User: What surface of PqqD, the coenzyme PQQ synthesis protein D from Clostridium, does this antibody Fv cover?

Target: MEFQNQQLVKWECNNWYIREDKLIQICTQDGGSVILNPVFSNIWVNINYEITLEELWNKVKDSVTWNQFENTIEELKLYNLIYIIDVEDEFNLIFG

Starting Fv: VH: QVQLVQSGAELKKPGSSVKVSCKASGYISKGSAINWVKQAPGQGLEWIGRISRNYGMIHYNQDFKDKATLTVDKSTNTAYMELSSLRSEDTAVYYCARSEKPVLVDWGQGTLVTVSS VL: DIQMTQSPSTLSASVGDRVTITCKASENVNDKLSWYQQKPGKAPKLLIYGASSLHTGVPSRFSGSGSGTDFTLTISSLQPDDFATYYCGQSDGLRETFGQGTKVEVK

This is the structural model for those sequences.
Amino acid sequence: MEFQNQQLVKWECNNWYIREDKLIQICTQDGGSVILNPVFSNIWVNINYEITLEELWNKVKDSVTWNQFENTIEELKLYNLIYIIDVEDEFNLIFG
Amino acid sequence: QVQLVQSGAELKKPGSSVKVSCKASGYISKGSAINWVKQAPGQGLEWIGRISRNYGMIHYNQDFKDKATLTVDKSTNTAYMELSSLRSEDTAVYYCARSEKPVLVDWGQGTLVTVSS
Amino acid sequence: DIQMTQSPSTLSASVGDRVTITCKASENVNDKLSWYQQKPGKAPKLLIYGASSLHTGVPSRFSGSGSGTDFTLTISSLQPDDFATYYCGQSDGLRETFGQGTKVEVK
């Protein structure tokens, strides 16, 4: 994965909380739950509803490697926990 | 082809716990996960949960989140499922299965867990 | 929670018969539908994924069709090795759910 021009990362699921062990637990609409490891949890909370991929990387780059960041984004996307949209596509939806 | 070899049958008393292992051989692709499936005697298949290859996420079926705990040992390429507070309705064959693009492609041979008073 | 309903629950057939098993999902699952075969005392085995794609090594007498909520597994000419229980399963990347199974037995 490489940065594309102005991509937004958004939470697909907003029903989550911080566990006592400080890991993120996501409660999915199908009634299941997803528990994120420390790396994934760190990246998850820094999305804060929406953020550009570049801004997200800049927020976490001191605590995770690029490979960890890339793997996290790909897995979260694979399981529909986040989605990624181009900023221009978001603009077209609002004004187009 | 990935081969999944599970630990042997277990006979347990109510209230105890059991830990079933699932050792994978062969290459496991980046998008793979190890899933666990329950099959009670004479019944169908019920998905318990999955743990992703990079161990970044563990997914639990709501019905099993207080019963099953999924872990992995990367050094031995072995996934584990622990069932706690065993009861008679936990008697079943438990399968591990590797998913790819959430399709259960490779299945272990199954582990019979019998809970009897 | 997505419910998967198979029909029939049991099917009696002879070698050479064309066998049809249906699976209905309570919600649209697009083409995220798989078929599995299970023989007594054995693990399930993947036959078909993506509603219609044949898994490697599966005989061509097996075929799948459908999309959305209604899916069909067909065995064009039943062989002795095909007497088994068949399950449909769906996954949308979050949860796996299965039909209750269809037992295909000797007539």

Advisor: It covers a strand edge and the helical surface beside it. Numbering runs sequentially along each chain; HC and LC mark the binder's heavy and light chains, and unmarked residues are the target's.

HC G56, HC I58 and HC Y60, in and just after CDR-H2, form backbone hydrogen bonds with N37, I35 and S33. HC M57 lies against V34, L36, F40, E75, L76 and Y79, while LC L94 in CDR-L3 touches T28 and Y79. All structures and binding changes here are computed, not measured in a laboratory.

User: What does HC R50Y + HC G56R do?

Advisor: Predicted binding is much weaker. Originally, HC R50 rests against Y79 and HC G56 bonds to the N37 backbone, but the variant has no reliable placement on the target. Arginine may not fit where glycine sits, although the two mutations cannot be judged separately here.

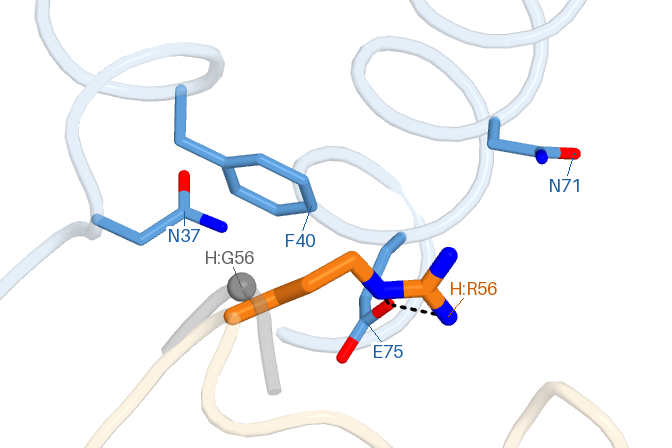
HC G56R near target N37, F40, N71 and E75, with the old side chain gray, the new one orange and target residues blue. Throughout, dashed lines are the polar contacts of just the one model drawn; a bond that most other predictions lack is treated as absent in the text.

User: And LC G93I?

Advisor: Predicted binding is about the same. This CDR-L3 glycine has no consistent contact, whereas isoleucine reaches Y79 and N80. HC N54 gains contacts too, but HC R50 leaves Y79 and HC Y55 loses its backbone bond to N37, so gains and losses may cancel.

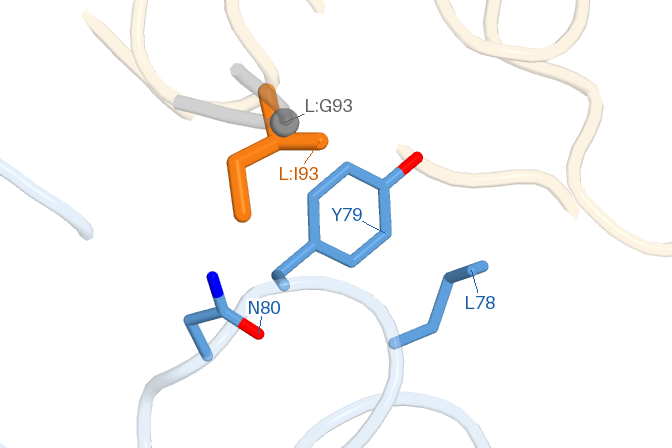
LC G93I beside target L78, Y79 and N80.

User: How about LC L94S?

Advisor: It is expected to make little difference. Serine gives up leucine's contact with Y79 but hydrogen-bonds to T28 and D30. A small hydroxyl side chain seems to suit this polar patch, perhaps just offsetting the lost hydrophobic contact.

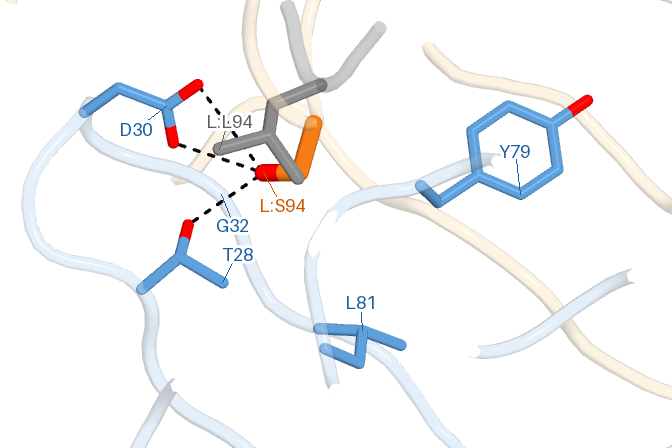
LC L94S among target T28, D30, G32, Y79 and L81.

User: What happens with HC M57Y?

Advisor: The variant is predicted to bind more weakly. Tyrosine keeps V34 and Y79 but loses L36, F40, E75 and L76, and neighboring binder residues lose contacts too. Flexible methionine probably follows this largely hydrophobic surface in a way that a rigid ring cannot.

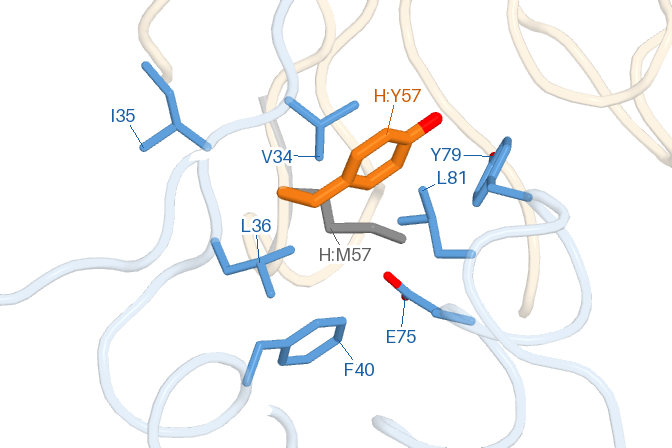
HC M57Y with target V34, I35, L36, F40, E75, Y79 and L81.

User: What about HC R50L?

Advisor: Predicted binding hardly changes. Leucine only grazes Y79, on which the longer arginine rests, and HC H59 also loses that ring, while HC N54 gains contacts with N71 and E75. The arginine appears dispensable.

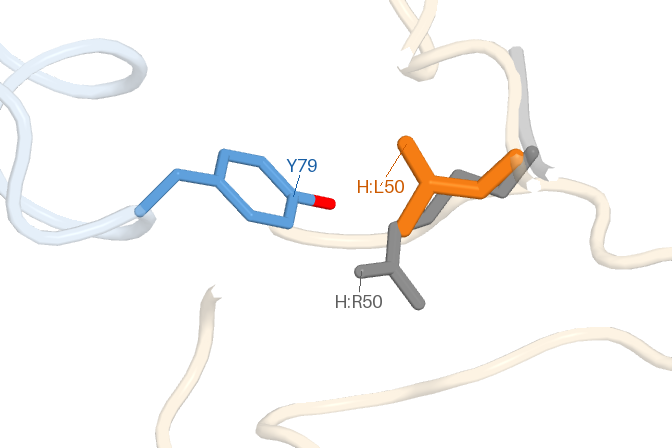
HC R50L next to target Y79.

User: What does LC G93N do?

Advisor: It is expected neither to help nor to hurt. Asparagine's amide adds a hydrogen bond to N80 that glycine lacks, possibly only replacing one with water. This position tolerates both a polar and a hydrophobic side chain without rewarding either.

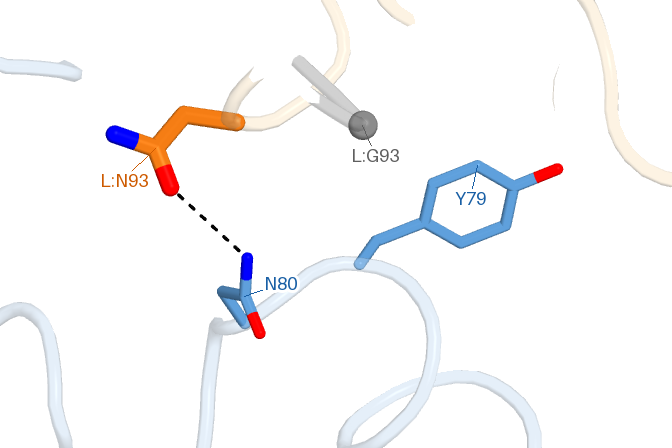
LC G93N near target Y79 and N80.

User: And HC Y55S + LC L94T?

Advisor: This pair is expected to hurt badly. In the incumbent, the best design so far, HC Y55 makes a backbone hydrogen bond to N37 and LC L94 touches T28 and Y79. The variant yields no trustworthy arrangement to compare. Since serine is tolerated at LC 94, losing the tyrosine is the likelier cause, though that is unproven.

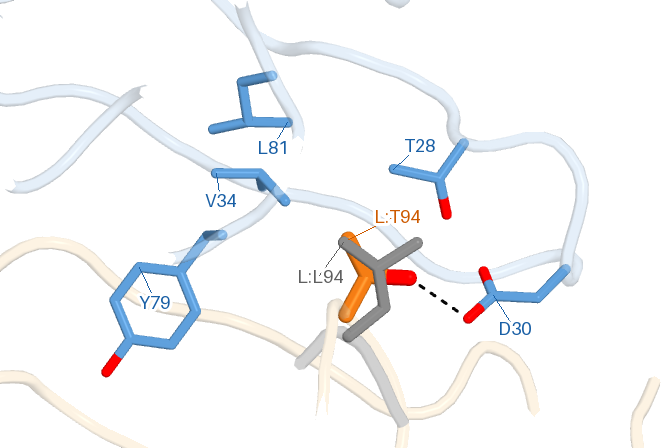
LC L94T with target T28, D30, V34, Y79 and L81.

User: How does LC R95K fare?

Advisor: Predicted binding stays level. Lysine settles against D30, which arginine only brushes, while HC Y55 loses its bond to N37. The swap keeps a positive charge beside an acidic residue, which may be why it matters little.

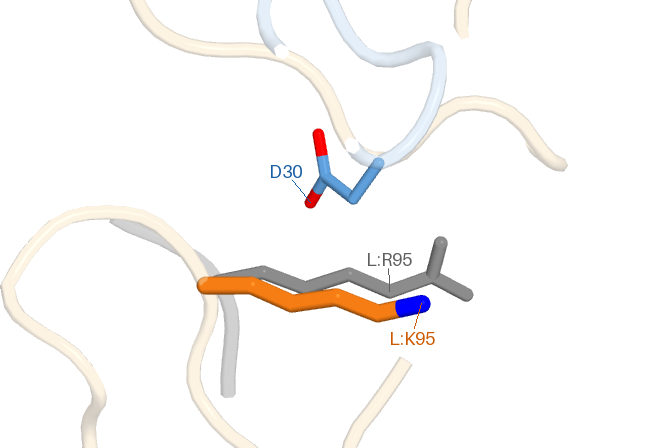
LC R95K beside target D30.

User: What about HC G56F?

Advisor: The variant is predicted to bind far more weakly. Glycine pairs with the N37 backbone, but with phenylalanine no credible complex emerges. This mutation stands alone, suggesting that the position lacks room for bulk or needs glycine's backbone freedom.

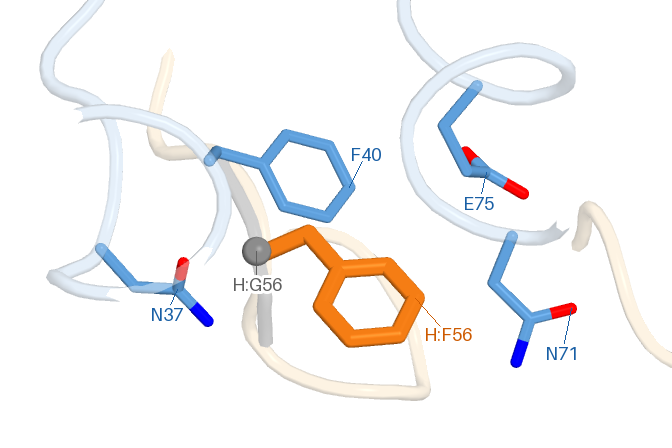
HC G56F near target N37, F40, N71 and E75.

User: And HC K30R?

Advisor: Predicted binding is essentially unchanged. This CDR-H1 lysine scarcely reaches N71, whereas arginine hydrogen-bonds to N67 and N71 and forms salt bridges with E70 and E74. The charges match, but exposed ion pairs may barely repay the cost of shedding water.

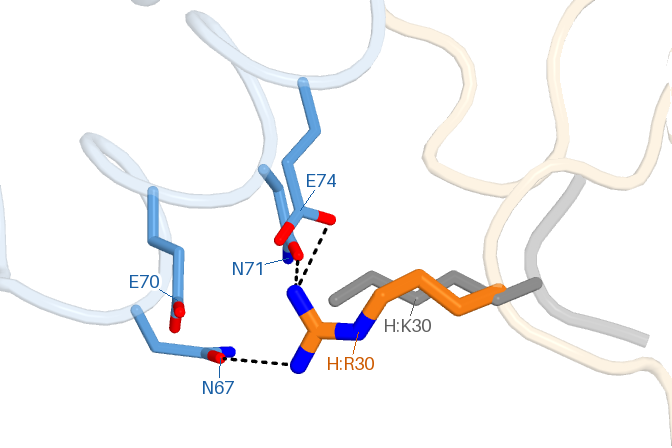
HC K30R facing target N67, E70, N71 and E74.

User: What does HC I58L do?

Advisor: Predicted binding is stronger, and this variant becomes the incumbent. Both residues make the same backbone bond with I35, so the direct contact does not explain the gain. Elsewhere, HC Q62 gains a backbone bond with G31 and LC L94 reaches V34, while HC Y60 leaves I35. Moving the side chain's branch outward may let the binder sit better along the strand.

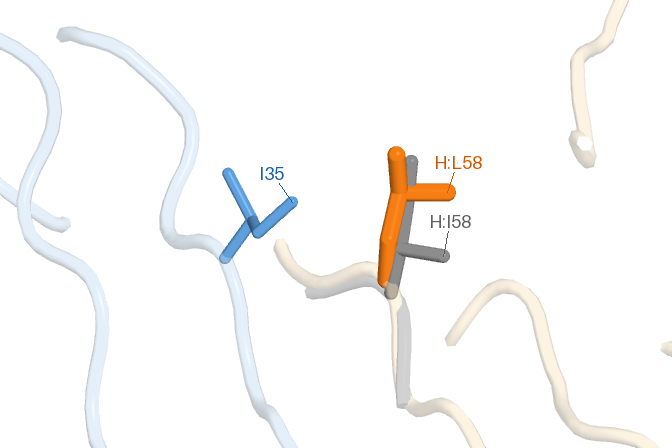
HC I58L alongside target I35.

User: On that background, what about HC G56T?

Advisor: It is expected to hurt. Threonine keeps the N37 backbone bond, touches F40 and hydrogen-bonds to E75. However, the bonds from HC Y55 to N37 and HC Q62 to G31 disappear, as does LC L94's contact with V34. Even a modest side chain seems to disturb the strand pairing, so glycine stays.

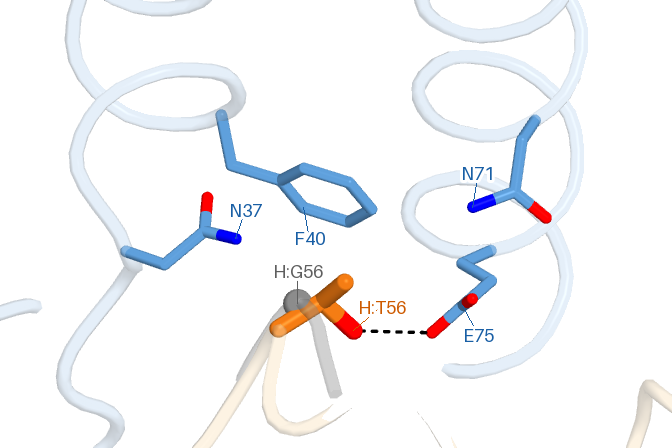
HC G56T with target N37, F40, N71 and E75.

User: How about HC S52T?

Advisor: The variant is predicted to bind more tightly and replaces the incumbent, keeping HC I58L. Threonine preserves serine's hydrogen bond to E75 and adds contact with Y79, while HC N54 also engages E75. The extra methyl group plausibly supplies nonpolar surface for the ring without sacrificing the hydroxyl.

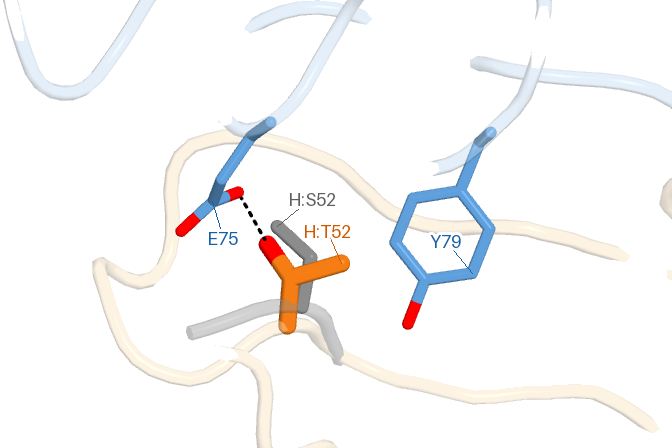
HC S52T near target E75 and Y79.

User: And LC L94E + LC R95F?

Advisor: Predicted binding is much weaker. Glutamate keeps T28 and Y79 but loses leucine's contacts with G32 and V34. Both positions still bond to D30 through the backbone, yet phenylalanine loses arginine's contact with G31, and HC Q62 lets go of G31 and G32. Adding a negative charge and removing a positive one beside D30 is probably unfavorable, though neither mutation is isolated.

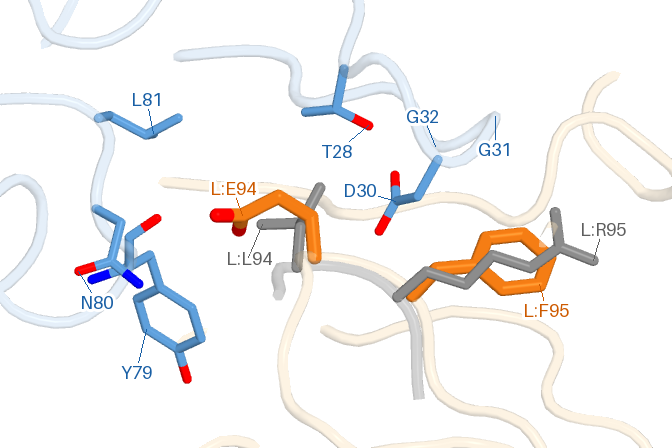
LC L94E + LC R95F with target T28, D30, G31, G32, Y79, N80 and L81.

User: What happens with HC G31L + LC L94T?

Advisor: The pair is expected to help, and both mutations join the incumbent. HC G31 skims L78 and Y79, and its replacement has no lasting target contact. LC T94 hydrogen-bonds to T28 and D30, retains V34 and Y79, and trades G32 for L81, apparently combining serine's polarity with some of leucine's packing.

Meanwhile, HC R53 gains a hydrogen bond to N71 and salt bridges with E74 and E75, as HC T52 and HC N54 lose their bonds to E75. Neither mutation can take sole credit. The result does add to the suspicion that HC Y55S causes the earlier loss, although the background differs.

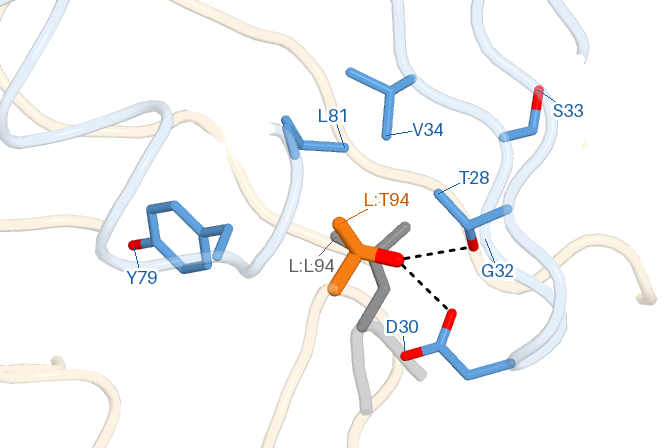
LC L94T among target T28, D30, G32, S33, V34, Y79 and L81.

User: Which design is best overall?

Advisor: The one carrying HC G31L + HC S52T + HC I58L + LC L94T. It is predicted to bind far more tightly than the starting Fv, with a confidently modelled interface.

Final Fv: VH: QVQLVQSGAELKKPGSSVKVSCKASGYISKLSAINWVKQAPGQGLEWIGRITRNYGMLHYNQDFKDKATLTVDKSTNTAYMELSSLRSEDTAVYYCARSEKPVLVDWGQGTLVTVSS VL: DIQMTQSPSTLSASVGDRVTITCKASENVNDKLSWYQQKPGKAPKLLIYGASSLHTGVPSRFSGSGSGTDFTLTISSLQPDDFATYYCGQSDGTRETFGQGTKVEVK

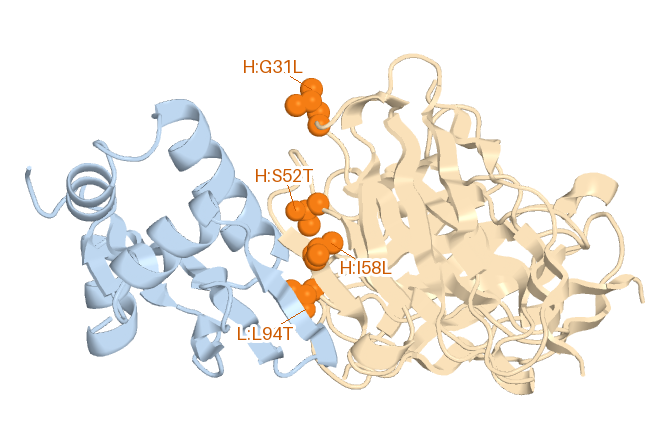
The whole final complex, with the target pale blue, the binder pale orange and side chains that differ from the start as orange spheres.

User: So what does this target want from a binder?

Advisor: The predictions favor backbone pairing along G31, S33, I35 and N37, with glycine at HC 56, leucine at HC 58 and probably tyrosine retained at HC 55. Beside that strand, they favor flexible methionine at HC 57 against L36, F40 and Y79, and threonine at HC 52 against Y79.

Around T28 and D30, the best design uses threonine at LC 94, offering both a hydroxyl and nonpolar contact, next to a positive residue at LC 95. HC R53 complements the acidic E74 and E75, though its contribution is not tested alone. Extra contacts from HC 30 or LC 93 bring no predicted gain.

The predictions argue against replacing HC G56, putting tyrosine at HC 57, or making CDR-L3 more negative beside D30.